# Reshaping an antibody Fv against an Iodobacter head-tail joining protein

Target, the head-tail joining protein from Iodobacter (possibly one domain of it): MSGMIETLYQAAQRAGLLKIAVWTSSSGASGGSAWVDFRAPDGEILNHFQLNTDYQIHCPLSAMPGISATDQLQIDGIDYRMQAVRAIRDGSELEIRLCKP

Starting antibody Fv: VH: QVQLVQSGAEVKKPGSSVKVSCKASGGSIRDFIISWVRQAPGQGLEWMGWIISLNGSLNYAQKFQGRVIITADESSNTAYMELNSLKSEDTAVYYCAKSFQPDPDNFAVDGYVPLDIWGQGTMVTVSS VL: DIVLTQTPLSLPVSLGDQASISCRSSQSFVGSDGKDAIHWYLQKPGQSPKLLIYKASTRASGVPDRFSGSGSGTDFTLKISRVEAEDLGVYFCSQSTPGLTYTFGAGTKLELK

A model of the two together, with the target as the first chain:
């Protein structure tokens, strides 16, 4: 049975709130995809309050097995470069910070 | 069983547009990725783009970017492909096809799956 | 751009022959499940393509076991152990690519001698 974080993401996915993120290895030889919570930068006012975060994705840790900071990541046909990959919320959730190329 | 049924054949003049429909039965298009693939007479298959109606995500092949519009209407369970500024080289059979739906209960989506169900095809002839 | 090269482009056979079709990809691609993202379709005259084999070696539902797929990396093969009249048509290999896109080989026409 899924944990609390997974249950929240299942509800979000059924509501159409998640995007498909597609990742490929730096060699291009392997990859995967997952439903993620994709957060684009807000307007100018939020940029004044955010230090260095343009884009991020969040998903259950189990959604991206084997992802590496050197992988390429695409959302809605747009390639993003990963800045940081970390586990949050006691290791149940993955956060990946992104920038446009 | 899922089936995809397409609208009938069309004859168009150069410079006009065509809109082909693809109605699903035996499942909801909300659960599918719907792709459009064309085949010119005597030629191979050419992927044009897809839509995920659940969240509105789109991806167009670069060759068709700016000329193709793919949409979906969940209430009619129908996807559409519109190709604008038609030329004689756009004469082809146009297919809709689905891939395996993303599993909402599985967060790792295997997006590297085949086009498992195809529509019957719609012949579009572009002639003066 | 990924290019799939099929050989031969035409394969004349007699009924009951074994047939073998090759697909070479310009770039290997393996999904998160560890399987190659290569698929095989048959298009009979006047019909839409039908899925035969996916992820290199898995038969689609309802496909006879005389069809088998093999290979890894960039080199893939579809084999038909005993060709029947219903097997005639054009065989396409296809590769799923990042971004959930597809590319196709030029096809191999399986036809009677």

The site centred on target strands bearing I20, V22 and the stretch from S30 to W35, flanked by loops and by helices bearing Q10, R14 and A63. The binder's CDR-H2 lay near I20, CDR-H3 reached from the strands to the helices, and CDR-L1 paired with the backbone of A29 and G31.

Binder residues carry H: or L: for the heavy or light chain, and target residues have no prefix. Numbering is sequential along each chain. All structures and binding outcomes were computed, not measured. Each step modified the incumbent, the best design up to that point.

## Step 1

The binder was altered by F to M at position L:29 and G to R at position L:31. Its predicted grip loosened. In CDR-L1, L:F29 had rested against A29 and S30, while L:G31 grazed the target's G31. The variant could not be placed reliably, so its contacts offered no explanation. The starting design remained the incumbent.

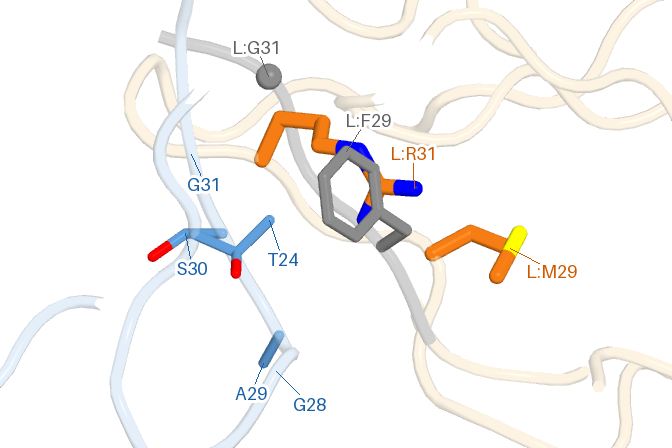
F to M at L:29 and G to R at L:31, overlaid on the incumbent's pose near A29, S30 and G31, with old side chains gray, new ones orange and target residues blue. Here and below, any dashes link polar atoms that lie close in one sampled model; a bond that most other predictions lack is treated as absent in the text.

## Step 2

With I to V at position H:52 and Y to R at position H:112, the modelled interaction was essentially unaffected. H:I52 had touched I20, whereas the shorter valine met W35. In CDR-H3, arginine lost the tyrosine's packing against G31 and G32 and its hydrogen bond to the G32 backbone. Those contacts may have been dispensable, or offset by shifts elsewhere. Neither change was kept.

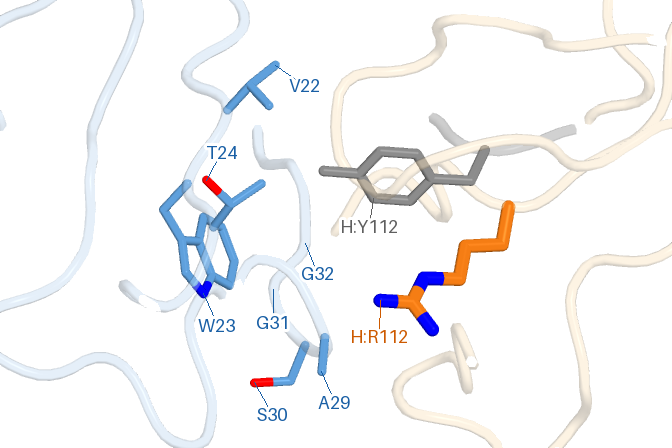
Y to R at H:112, beside G31 and G32.

## Step 3

G to R at position H:111, with G to A at position L:31, likely disfavoured complex formation. The backbone of H:G111 had hydrogen-bonded to S33, and L:G31 had lain at the edge of the interface. Glycine permits turns that other residues resist, so a loop may have been strained, but the variant's placement was too uncertain to tell. The incumbent stood.

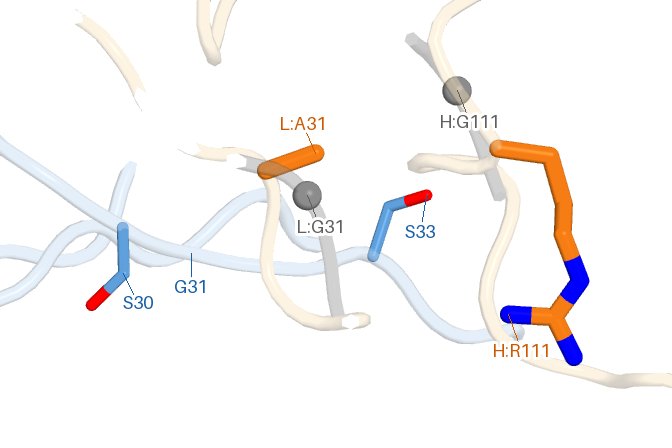
G to R at H:111 and G to A at L:31, overlaid on the incumbent's pose near S30, G31 and S33.

## Step 4

The binder received P to G at position H:104 and V to I at position L:30, and its computed hold weakened. H:P104 had brushed Q10, Q13 and R14, while L:V30 made backbone hydrogen bonds with A29 and G31. No dependable arrangement emerged for the variant. Removing proline's rigid ring may have slackened CDR-H3, although either change could have been responsible. Both were dropped.

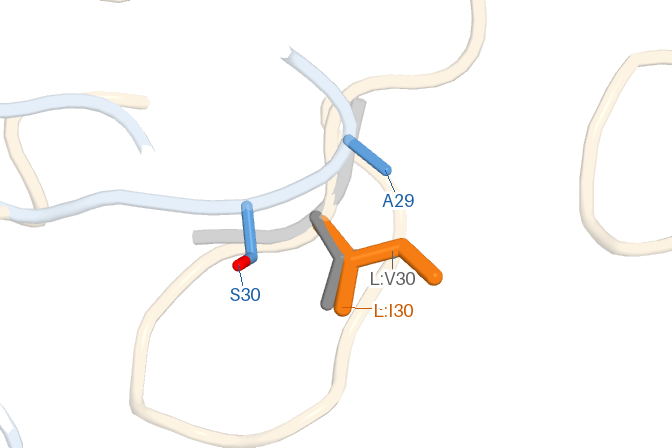
V to I at L:30, overlaid on the incumbent's pose near A29 and S30.

## Step 5

Under S to Y at position H:57 and F to L at position L:29, interaction was predicted to be strongly disfavoured. The small H:S57 had hydrogen-bonded to D76, and L:F29 had covered A29 and S30. A bulky ring might have crowded CDR-H2, but without a trustworthy model of the complex this remained conjecture. The incumbent was retained.

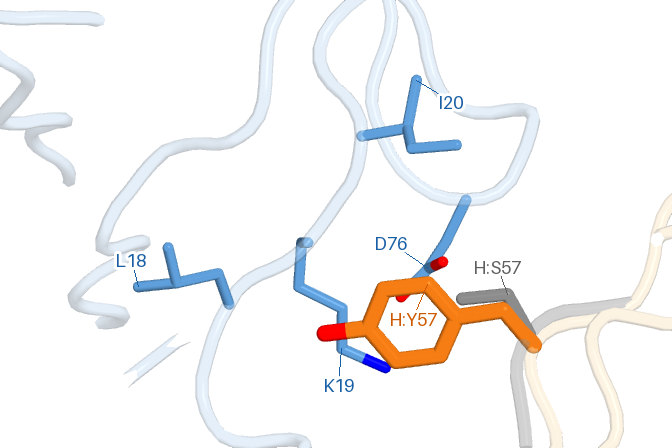
S to Y at H:57, overlaid on the incumbent's pose near K19, I20 and D76.

## Step 6

Y to D at position H:112 likely left complex formation much as it was. Aspartate kept none of the tyrosine's contacts with G31 and G32, and CDR-H3 also lost some packing against A34 and W35. Together with step 2, this single change suggested that the tyrosine contributed little despite its contacts. Aspartate was not adopted.

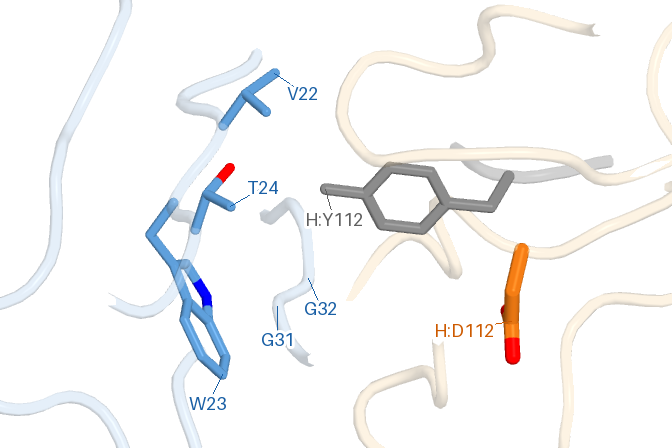
Y to D at H:112, beside G31 and G32.

## Step 7

The binder was altered by S to Q at position H:57 and A to P at position H:108. Its predicted grip tightened. Glutamine preserved the hydrogen bond to D76, added one to the I20 backbone and lay along K19 and I20, plausibly because its longer, flexible side chain could both pack and bond. Proline settled against A63 and P65, which alanine had only skimmed. Either change could have helped, and the pair entered the incumbent.

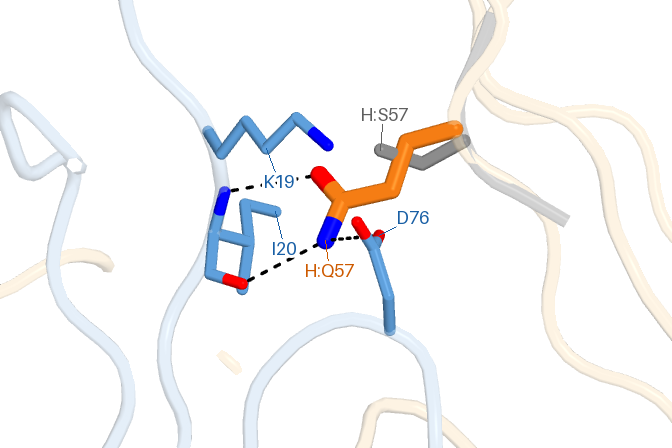
S to Q at H:57, beside K19, I20 and D76.

## Step 8

With Q to L at position H:101 and G to P at position L:31, the modelled interaction was favoured. H:Q101 had made no lasting contact, but leucine met W35, whose broad indole ring suits a nonpolar partner. L:P31 gained only a glancing contact with G31. Elsewhere, the H:P102 backbone bonded to W35 and H:P104 reached Q13, although some packing, including H:I52 against I20, was lost. The gains around W35 offered a plausible explanation, without isolating leucine's part. Both changes were carried forward.

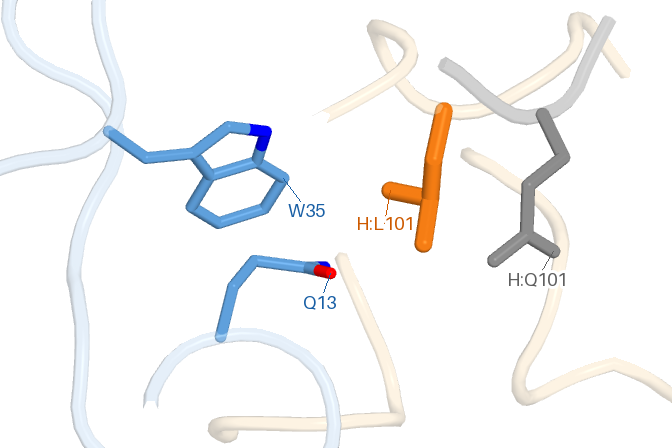
Q to L at H:101, beside Q13 and W35.

## Step 9

V to L at position H:109, with L to R at position L:100, likely disfavoured complex formation. H:L109 covered S33, A34 and W35 just as valine had. In CDR-L3, L:R100 still touched I20 and added a hydrogen bond to S33. The contacts therefore did not explain the decline, although a charge beside nonpolar I20 may have been costly. The incumbent stood.

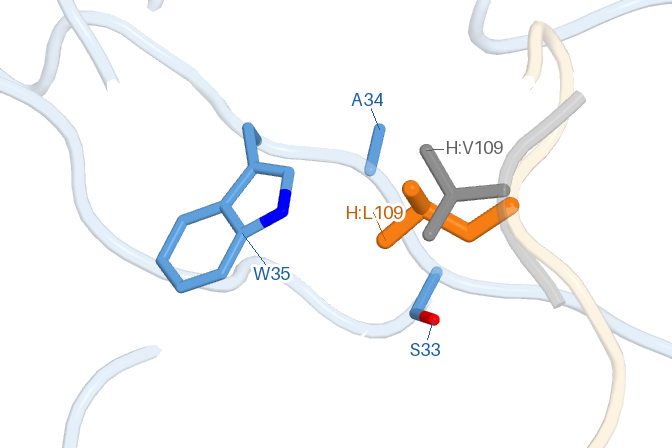
V to L at H:109, beside S33, A34 and W35.

## Step 10

The binder received Q to S at position H:57 and P to N at position H:108, and its computed hold weakened greatly. Serine bonded to the I20 backbone but lost glutamine's packing and its bond to D76. Asparagine exchanged packing against P65 for a bond to the A63 backbone. Hydrogen bonds from H:R30 to R14 and from H:P102 to W35 also vanished. The result supported the pair from step 7, which stayed in place.

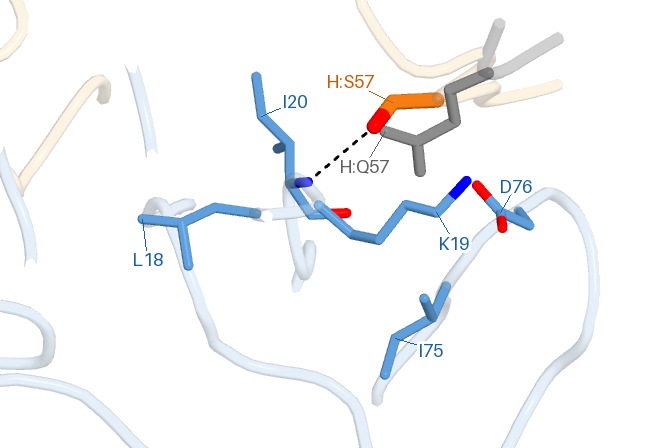
Q to S at H:57, beside K19, I20 and D76.

## Step 11

Under L to Q at position H:58 and P to L at position H:108, predicted interaction was about the same. Both residues at H:58 merely grazed D76, and H:L108 gave up the contact with P65. This tolerance hinted that H:57 had mattered more than H:108 in steps 7 and 10, although it was never changed alone. Neither change was kept.

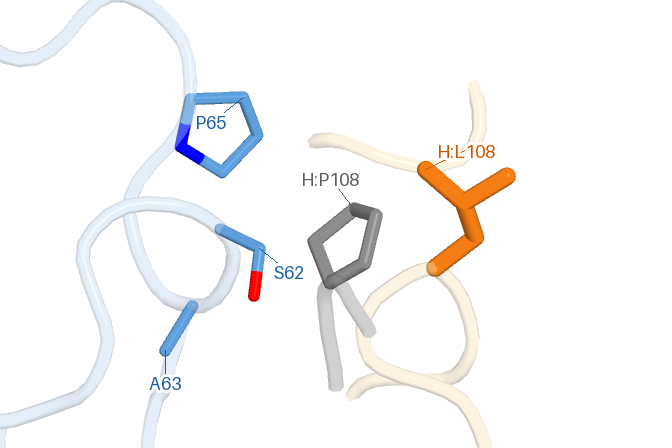
P to L at H:108, beside S62, A63 and P65.

## Step 12

L to F at position H:101, with G to A at position L:99, likely hindered complex formation. Phenylalanine still met W35, and alanine pressed against V22, which glycine had scarcely reached. Despite some gains elsewhere, the H:P102 bond to W35 was lost, as was packing against Q13 and S62. Extra bulk at either position may have displaced CDR-H3. The incumbent was retained.

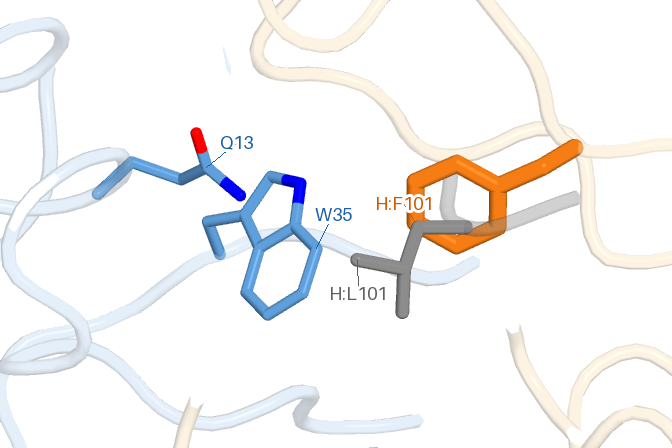
L to F at H:101, beside Q13 and W35.

## Step 13

The binder was altered by N to Y at position H:55 and N to G at position H:59. Its predicted grip loosened sharply. H:N55 had fitted against G16 and bonded to the L18 backbone, a job suited to a compact amide, while H:N59 had no persistent contact. The variant's position was unresolved, leaving both crowding by tyrosine and a more flexible CDR-H2 as possible causes. Both changes were discarded.

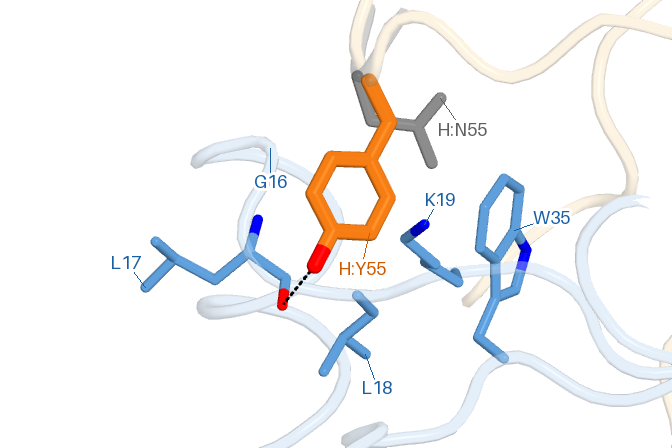
N to Y at H:55, overlaid on the incumbent's pose near G16, L18 and K19.

## Step 14

With G to D at position H:111 and F to Y at position L:29, the modelled interaction was disfavoured. Aspartate lost glycine's faint contact with S33, while tyrosine lay against S30 as phenylalanine had. Hydrogen bonds from H:R30 to R14 and from L:Q27 to G28 disappeared, but H:Y112 gained one to S33. These mixed shifts identified no single cause, and the incumbent stood.

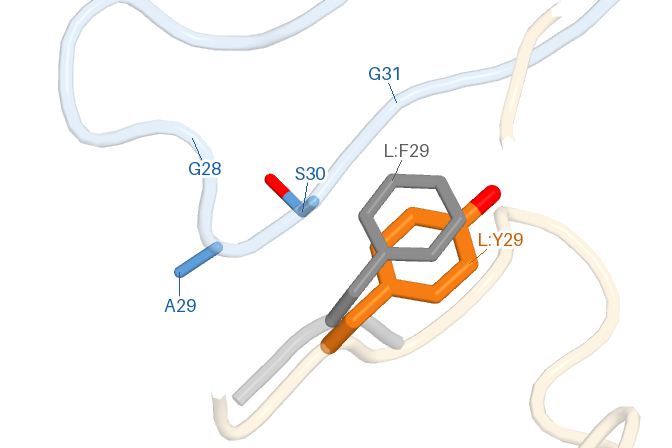
F to Y at L:29, beside G28, A29, S30 and G31.

## Step 15

F to Y at position L:29, with G to M at position L:99, likely disfavoured complex formation. This time tyrosine did not hold the S30 contact. Methionine leaned on V22, while H:F107 lost E6 and S62. As in step 12, a side chain at L:99 accompanied a decline, suggesting limited room there, though both tests included a second change. Neither change was adopted.

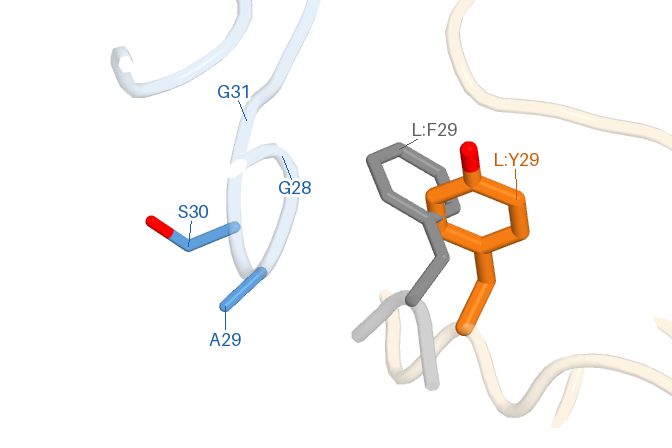
F to Y at L:29, with the target stretch from G28 to G31.

## Step 16

The binder received I to R at position H:52 and L to G at position H:58, and its computed hold became much weaker. Arginine touched W35, as the incumbent's isoleucine did, and glycine lost a marginal contact with D76. New packing appeared elsewhere, but the H:R30 and H:P102 hydrogen bonds were lost. A long, charged side chain beside W35, or a slacker CDR-H2, may have disturbed the fit. The incumbent was retained.

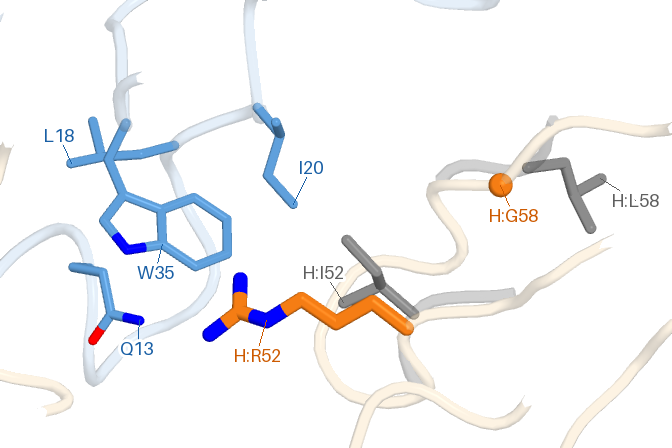
I to R at H:52 and L to G at H:58, with Q13, L18, I20 and W35.

## Step 17

Under S to T at position L:96, interaction was predicted to be favoured. Neither residue at this CDR-L3 position made sustained contact with the target, but L:F29 gained packing against G31. The effect was presumably indirect, with threonine's extra methyl group perhaps steadying the neighbouring loops. This variant became the incumbent.

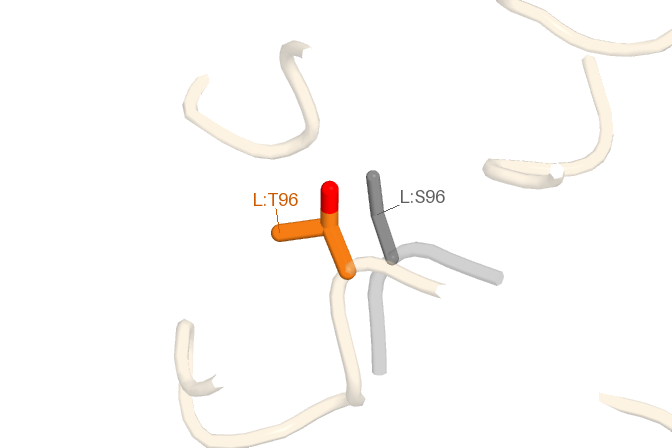
S to T at L:96, with no target residue close enough to be drawn.

## The resulting design

The best design overall was the incumbent after step 17: VH: QVQLVQSGAEVKKPGSSVKVSCKASGGSIRDFIISWVRQAPGQGLEWMGWIISLNGQLNYAQKFQGRVIITADESSNTAYMELNSLKSEDTAVYYCAKSFLPDPDNFPVDGYVPLDIWGQGTMVTVSS VL: DIVLTQTPLSLPVSLGDQASISCRSSQSFVPSDGKDAIHWYLQKPGQSPKLLIYKASTRASGVPDRFSGSGSGTDFTLKISRVEAEDLGVYFCSQTTPGLTYTFGAGTKLELK

It carried S to Q at H:57, Q to L at H:101, A to P at H:108, G to P at L:31 and S to T at L:96. Its predicted binding was far better than that of the starting design, and its interface was modelled with confidence.

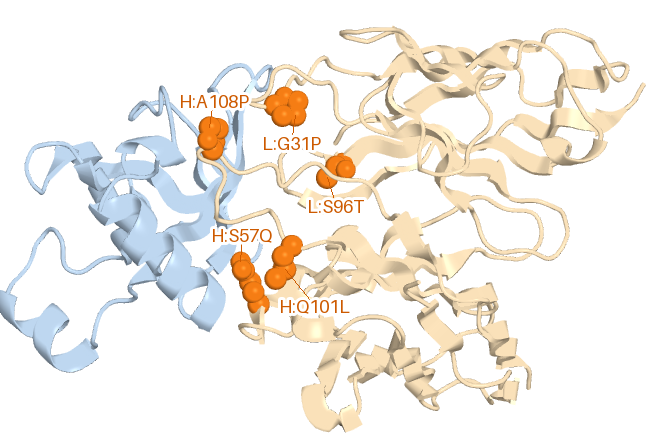
The whole final complex, with the target pale blue, the binder pale orange and side chains that differ from the start as orange spheres.

## What the target wanted from a binder

The predictions favoured amides in CDR-H2: a compact asparagine at H:55 for the L18 backbone, and a longer glutamine at H:57 spanning K19, I20 and D76. They favoured moderately sized nonpolar residues on the strands, with H:L101, H:P102 and H:V109 around W35 and L:L100 against I20 and V22. Away from direct contact, threonine at L:96 was the only improvement isolated by a single change.

In the final model, aromatic H:F107 lay against the helices, acidic H:D105 formed a salt bridge with R14, and H:R30 bonded to the R14 backbone, although none of these was varied. L:V30 and L:S32 paired backbone to backbone with A29 and G31. By contrast, H:112 and H:108 appeared able to lose their contacts at little cost.

The predictions argued against tyrosine at H:55 or H:57, arginine at H:52 or L:100, and added bulk at H:101, H:109 or L:99. They also discouraged replacing L:F29, H:P104 or H:G111. Each of these cautions came from paired changes, so none was established for one residue alone.